The target is a response regulator receiver domain-containing protein from Chitinophagaceae.

Target sequence: MISKHTILYAEDDIDDVFMVKEAFEKHDHIEVVHAFNGWEALQILNKMHSNDVLPCLLILDINMPVMDGKEALAKVRNNQHLKSIPIVLFSTSNSISDQFFAQQWSVELITKPLNYNDLEGIAREFVSRCNFEINQLKQST

Starting minibinder: QSELERRIEELAREYPDNAEQIRRVFGRLEERFGLETAERLVNRFERAEPKRADRFLDIIERLLQ

Here is the predicted structure of the unmutated complex.
């Protein structure tokens, strides 16, 4: 039986959320869970952690209300329980400052396409960055 | 009454098996996310292949939960 993995996607524009969920249509072993901003993403992460579960990937849009993706990334990386989660920034912006920020935190910045005409390609990019073993116990037997 | 409500009712007539779901999900989209967002997703639904209607509506319904 294949365990179901979670990708957590923080995004305030539900058009983009729709397209990312659509990209995973054929990936039955992955569930895309949505948060509307960085604060909600942190609440979901803390709740998952309290159940001894982490997502295999956190996708953050940069520009969100309440708490943006840069602040959310920093909070995740400064949390001892969450810092191992792979993070990708997914943004319409590809400014030099955003590229430097991603480099400073050793995360990928993926630029959102102008149209979503290659959904399989989008899914493959995110899957390649997942840690599918993130919930494995660190015990020798 | 509104132009969006008219478009939603046209879709409900075009997809009779999904009519209740269409009214529910697109009606709630405007309430939760505003007119511009709801119009964009109605536009996508109108352009989508009819055989994908169930999948499309299920995704939107889950986003509303």
């Amino acid at each position: 039986m294949i365990s179901k993995h979670t990708i957590l996607y923080a995004e305030d524009d539900i058009d983009d959320v729709f397209m990312v969920k659509e990209a995973f249509e054929k990936h039955d072993h992955i569930e895309v869970v949505h948060a509307f901003n960085g604060w909600e993403a942190l609440q979901i992460l803390n709740k998952m952690h309290s159940n001894d579960v982490l997502p295999c990937l956190l996708i953050l849009d940069i520009n969100m209300p309440v708490m943006d993706g840069k602040e959310a990334l920093a909070k995740v990386r400064n949390n001892q329980h969450l810092k191992s989660i792979p993070i990708v920034l997914f943004s319409t912006s590809n400014s030099i400052s955003d590229q430097f920020f991603a480099q400073q935190w050793s995360v990928e910045l993926i630029t959102k396409p102008l149209n979503y005409n290659d959904l399989e390609g989008i899914a493959r990019e995110f899957v390649s960055r997942c840690n599918f073993e993130i919930n494995q116990l660190k015990q020798s037997t | 009454q509104s132009e969006l409500e008219r478009r939603i009712e046209e879709l409900a007539r075009e997809y009779p098996d999904n009519a209740e779901q269409i009214r529910r999900v697109f009606g709630r989209l405007e309430e939760r996310f505003g007119l511009e967002t709801a119009e964009r997703l109605v536009n996508r639904f109108e352009r989508a292949e009819p055989k994908r209607a169930d999948r499309f509506l299920d995704i939107i319904e889950r986003l509303l939960q």

Every structure and binding change described here came from a computational model, and none was observed in an experiment.

The first step made two changes in the binder's fourth helix, phenylalanine 56 to glutamate and isoleucine 59 to valine. The starting design, which served as the parent, could not be placed reliably on the target, so neither old residue had known partners. The variant was a poorer predicted binder and was dropped. Its placement was just as uncertain, leaving no contacts to explain the result.

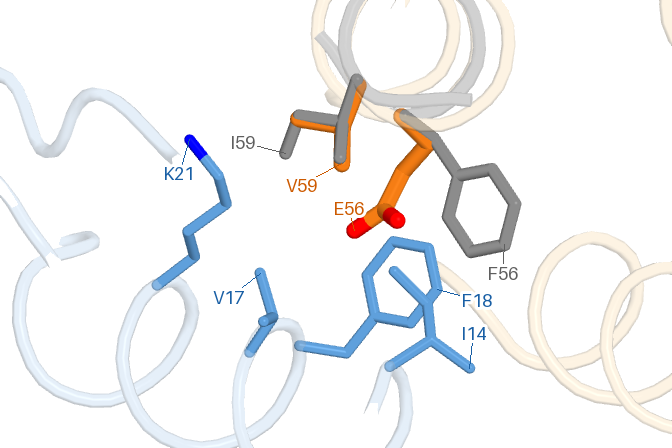
Phenylalanine 56 to glutamate and isoleucine 59 to valine, with the old binder laid onto the new pose, old side chains in gray, new ones in orange, and the target's Ile14, Val17, Phe18 and Lys21 in blue. Here and below, any dashes link polar atoms that lie close in one sampled model; the description keeps to bonds found in a majority of the models.

The next step changed phenylalanine 56 to tyrosine in the same unplaced parent, keeping the ring and adding a hydroxyl. This design was expected to be a weaker binder, and the parent stayed. Again there was no trustworthy complex from which to read a cause.

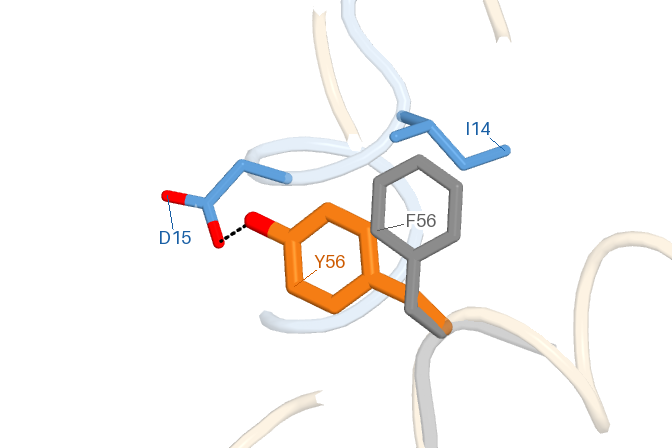
Phenylalanine 56 to tyrosine, with the old binder laid onto the new pose and the target's Ile14 and Asp15 drawn.

Near the end of the fourth helix, where contacts were also unknown, came leucine 63 to isoleucine. The result was a better predicted binder and became the parent. The binder now had a well-defined position, with Ile63 nestled against Ile14, Val17, Phe18 and Lys21 on a target helix. These offer a largely hydrophobic surface, counting the carbon stem of the lysine. Isoleucine has the same atoms as leucine but branches closer to the backbone, and that shape may have fitted the patch better.

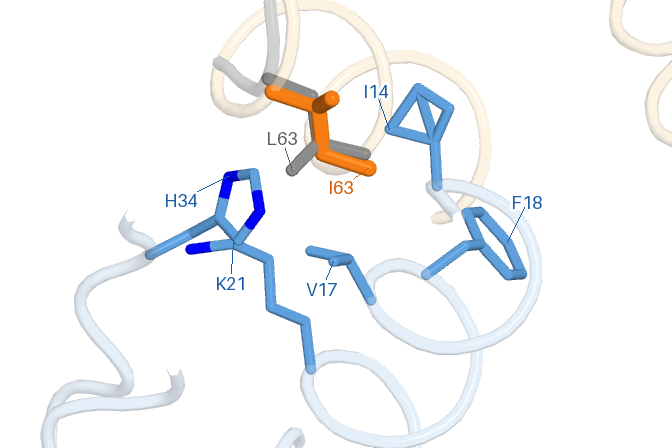
Leucine 63 to isoleucine, shown with the target's Ile14, Val17, Phe18, Lys21 and His34.

In the new parent, the binder's Phe56 rested against the target's Phe18. Changing phenylalanine 56 to lysine gave a poorer predicted binder, which was set aside. The lysine still touched Phe18, and the binder's Arg44 gained close contact with the target's Asp15. A flexible, charged chain was probably a poor substitute for a flat, nonpolar ring beside another aromatic residue.

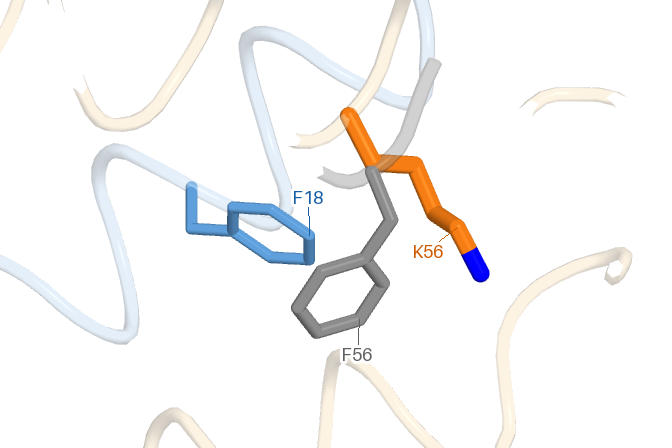
Phenylalanine 56 to lysine, beside the target's Phe18.

On the binder's third helix, arginine 40 was changed to glutamine. The arginine had formed a salt bridge with Asp13 in a target loop. The variant was expected to be a weaker binder and was not kept. It no longer had a dependable position on the target. Glutamine can make hydrogen bonds but carries no charge, so the likely cost was the lost attraction to this acidic stretch.

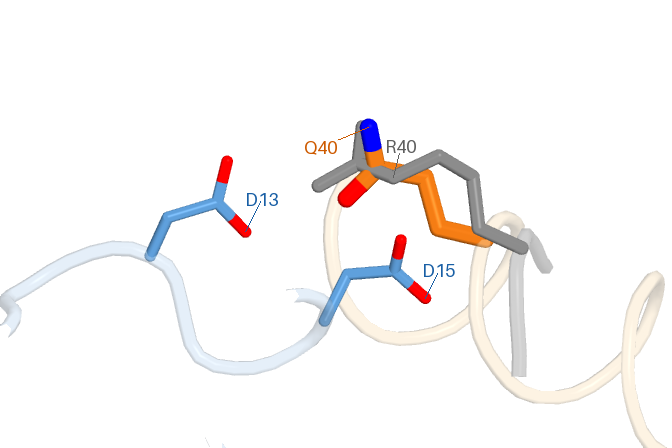
Arginine 40 to glutamine, with the target's Asp13 and Asp15.

The following step paired arginine 40 to tyrosine with isoleucine 59 to methionine. Besides Arg40's bridge to Asp13, this involved Ile59, which lay against the target's Phe18, Lys21 and Glu22. A much poorer predicted binder resulted, and the parent remained. The model could not settle on a complex. Removing the positive charge may have hurt, as it seemed to with glutamine, and so may replacing a compact, branched side chain with a flexible one, but the two effects could not be separated.

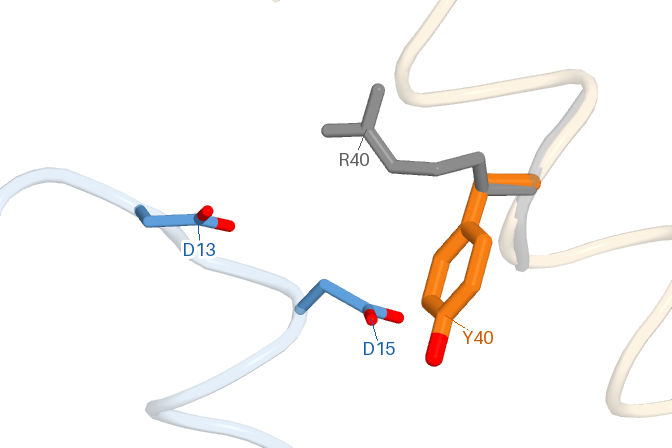
Arginine 40 to tyrosine, with the variant laid onto the earlier design's pose near the target's Asp13 and Asp15.

Next came arginine 44 to isoleucine and arginine 55 to asparagine. The binder's Arg44 had formed a salt bridge with the target's Asp15 while lying along Phe18 and Met19, and Arg55 had touched the target's Glu25. This design was expected to be a far weaker binder and was discarded. Its placement, too, became uncertain. Arginine can offer both a long stem to nonpolar neighbors and a charged tip to an acid. Both replacements were shorter and neutral, which plausibly suited this acidic face less, though neither was tested alone.

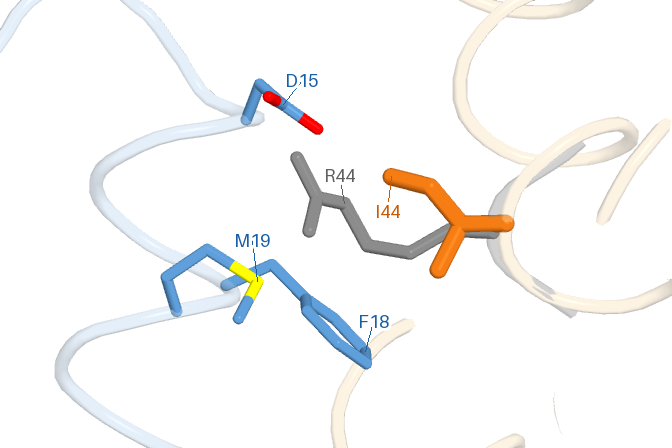
Arginine 44 to isoleucine, with the variant laid onto the earlier design's pose near the target's Asp15, Phe18 and Met19.

Another step at the binder's salt bridge to Asp13 changed arginine 40 to lysine. This made a better predicted binder, and it was carried forward along with Ile63. Lys40 lay against the target's Asp15, with no bridge to Asp13 in this model, and the binder's Arg44 lost its contact with Phe18. Unlike glutamine and tyrosine, lysine kept a positive charge near the aspartates, which suggested that charge mattered more than one particular pairing. The contacts did not explain why it surpassed arginine.

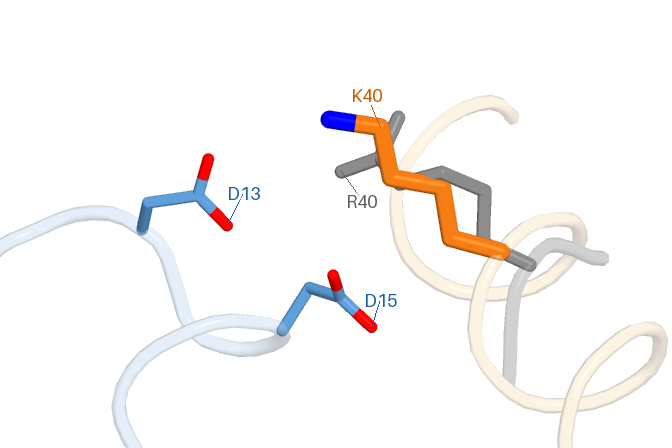
Arginine 40 to lysine, with the target's Asp13 and Asp15.

In the binder's second helix, phenylalanine 33 was changed to histidine. The old ring sat against the target's Ile14 and Phe36. The variant was expected to be a weaker binder, so Phe33 stayed. Histidine reached the same residues, and the binder's Arg44 regained its contact with Phe18. The difference probably lay in the ring itself, since histidine is smaller and more polar, and gains less from being buried against hydrophobic side chains.

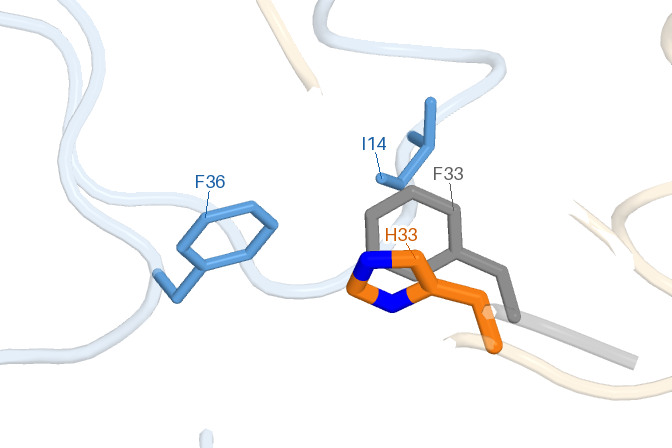
Phenylalanine 33 to histidine, beside the target's Ile14 and Phe36.

Threonine 37 to asparagine, in the third helix, was then combined with isoleucine 60 to leucine, in the fourth. Thr37 had touched the target's Ile14, and Ile60 its Phe18. Together they produced a much better predicted binder, which became the parent.

Asn37 stayed against Ile14 and also formed hydrogen bonds to the target's backbone at Asp12 and Ile14, while Leu60 kept the contact with Phe18. Elsewhere on the binder, Phe33 reached the target's His34, Leu41 met Ile14, and Arg44 lay against Phe18 again. An asparagine amide can both donate and accept hydrogen bonds, making it a natural partner for exposed backbone, and it may have helped seat the surrounding residues. Leu60 could also have improved the fit, however, so the credit belonged to the pair.

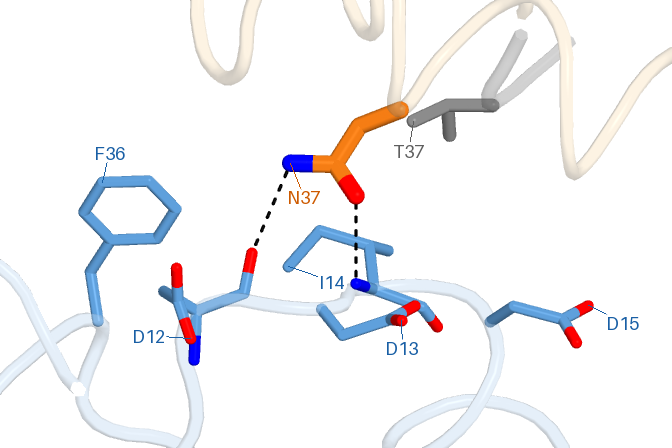
Threonine 37 to asparagine, with the target's Asp12, Asp13, Ile14, Asp15 and Phe36.

Phenylalanine 56 to lysine was tried on this parent, where the ring still leaned on the target's Phe18. The design was expected to be a much weaker binder and was rejected. Lys56 touched Phe18 and formed a salt bridge with the target's Glu22, but the binder's Arg52 lost its own bridge to that glutamate. One ion pair had in effect replaced another, which probably left nothing to compensate for the missing ring.

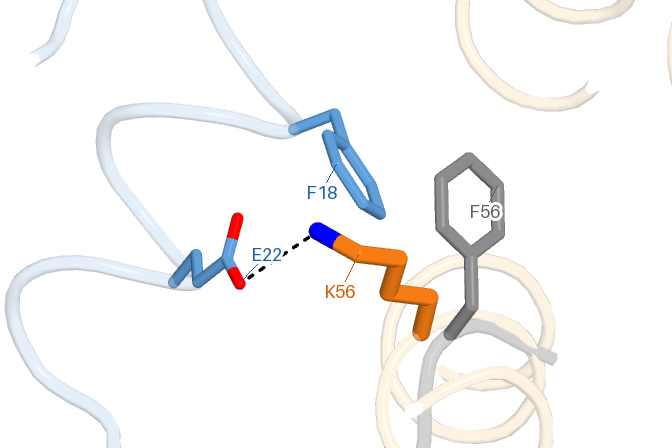
Phenylalanine 56 to lysine, with the target's Phe18 and Glu22.

The next step joined arginine 32 to glutamine with phenylalanine 56 to lysine. The binder's Arg32 had no consistent partner on the target, whereas Phe56 had Phe18. This was a far poorer predicted binder, and neither change was kept. No reliable arrangement of the complex emerged. Lys56 alone had already caused a large drop, so it was the likelier culprit, and the glutamine's role stayed unclear.

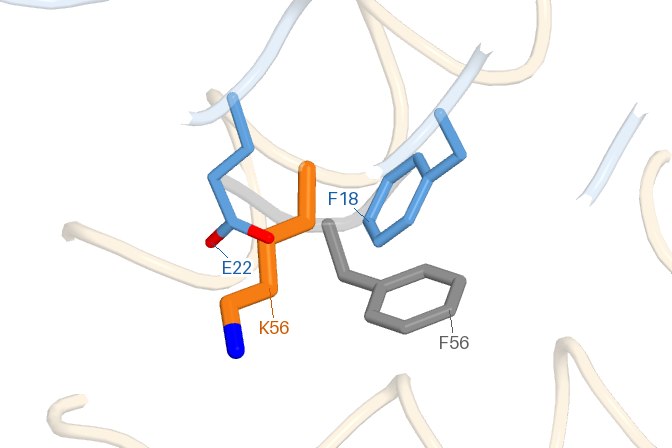
Phenylalanine 56 to lysine, made alongside the change at position 32 and shown with the target's Phe18 and Glu22.

Leucine 4 to alanine was then tried with arginine 62 to glutamate. Leu4, in the binder's first helix, made no lasting contact with the target, and Arg62, in the fourth, only grazed the target's Lys21. The pair gave a poorer predicted binder, and the parent stood.

Glu62 formed a salt bridge with Lys21, and the binder's Arg52 gained one with the target's Glu25. Meanwhile, Asn37 lost its backbone hydrogen bonds and Phe33 lost touch with His34. Exposed salt bridges often contribute little because water competes for the charges, and these apparently did not offset the losses. Ala4 remained off the interface, but could have loosened the binder's own fold, so either change might have been responsible.

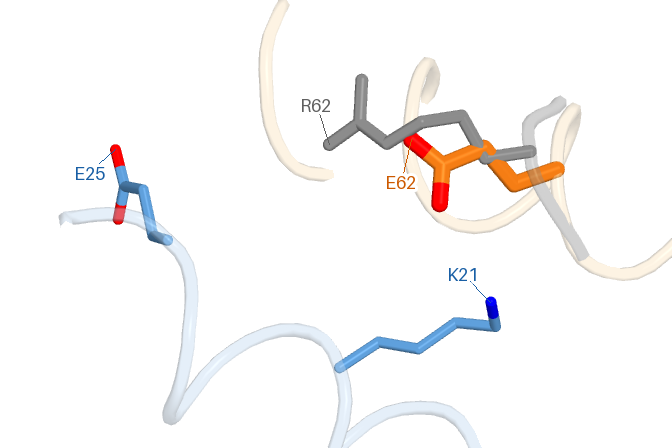
Arginine 62 to glutamate, with the target's Lys21 and Glu25.

Phenylalanine 33 to histidine came up again, now in a parent whose Phe33 touched the target's His34 as well as Ile14 and Phe36. This time a much weaker binder was expected, and the change was dropped. His33 kept Ile14 and Phe36 but did not reach His34, and the nearby Asn37 lost both its backbone hydrogen bonds and its contact with Ile14. The binder's Arg44 drew close against the target's Asp15 and Arg52 bridged to Glu25, evidently without making up the difference. The larger, nonpolar ring may have helped hold Asn37 in place, which would account for the steeper cost in this parent.

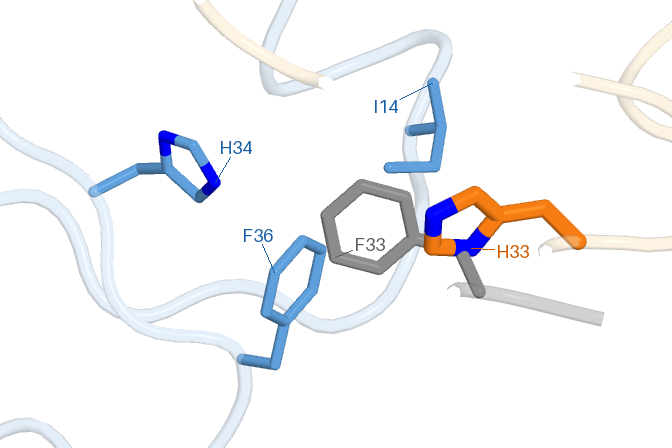
Phenylalanine 33 to histidine, with the target's Ile14, His34 and Phe36.

Another step combined leucine 35 to alanine with phenylalanine 56 to lysine. Leu35, in the binder's third helix, had no regular contact with the target, while Phe56 sat against Phe18. The variant was a much poorer predicted binder and was not carried forward. Ala35 stayed clear of the target, and Lys56 touched Phe18 and bridged to Glu22. Across the interface, Asn37's backbone hydrogen bonds and Phe33's contact with His34 disappeared. Losing the ring at position 56 was probably enough for the drop, though the alanine may have contributed.

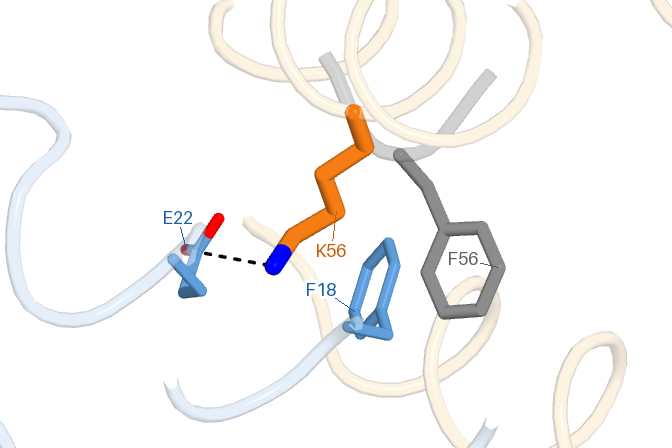
Phenylalanine 56 to lysine, made alongside the change at position 35 and shown with the target's Phe18 and Glu22.

Glutamate 10 to alanine was likewise paired with phenylalanine 56 to lysine. Glu10, in the binder's first helix, did not engage the target, and Phe56 again started against Phe18. This design was expected to be a far weaker binder, so the parent was retained. Ala10 found no partner either. Lys56 touched Phe18 without bridging to Glu22, yet the binder's Arg52 still lost its bridge there, and Phe33 lost His34. Lysine had fared poorly with or without a salt bridge, pointing to the missing phenylalanine as the common cause.

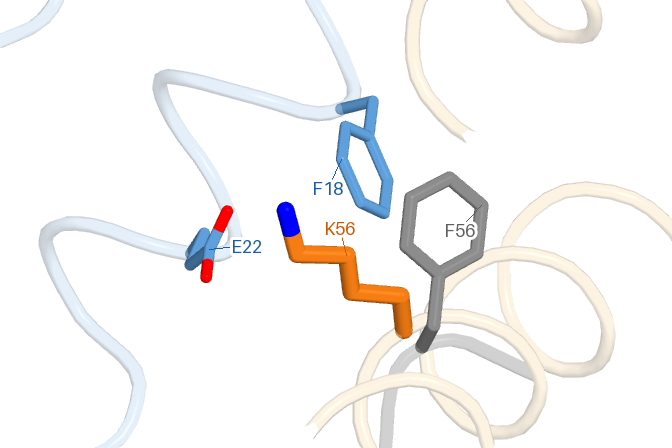
Phenylalanine 56 to lysine, made alongside the change at position 10 and shown with the target's Phe18 and Glu22.

The best design overall carried leucine 63 to isoleucine, arginine 40 to lysine, threonine 37 to asparagine and isoleucine 60 to leucine. It was a much better predicted binder than the starting design, and its interface was modelled with confidence.

Final sequence: QSELERRIEELAREYPDNAEQIRRVFGRLEERFGLENAEKLVNRFERAEPKRADRFLDILERILQ

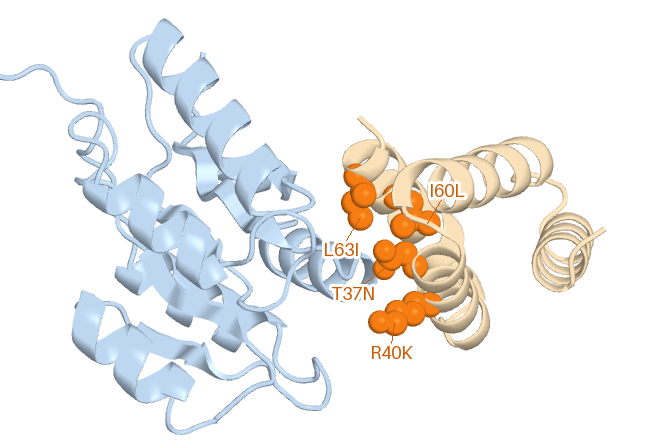
The whole final complex, with the target in pale blue, the binder in pale orange and the side chains that differ from the start as orange spheres.

The predictions favored a binder that covered the target's Ile14 and Phe18 with well-fitted nonpolar side chains. The binder's Leu41 and Ile63 touched both, while Phe56, Ile59 and Leu60 gathered around Phe18, and Phe33 spanned Ile14, His34 and Phe36. Phenylalanine was preferred at positions 33 and 56, and isoleucine over leucine at 63. Asparagine at 37, which arrived together with Leu60, supplied hydrogen bonds to the target's backbone at Asp12 and Ile14.

Around that center, the predictions favored positive charges facing the target's acids. In the final model, the binder's Lys40 paired with Asp13, Arg44 with Asp15, Arg52 with Glu22 and Arg55 with Glu25, although only position 40 was tested by itself. The changes to avoid, by these predictions, were neutralizing positions 40, 44 and 55, putting polar or charged side chains in place of Phe33 or Phe56, and gaining an exposed salt bridge at the expense of hydrophobic contact or backbone hydrogen bonds.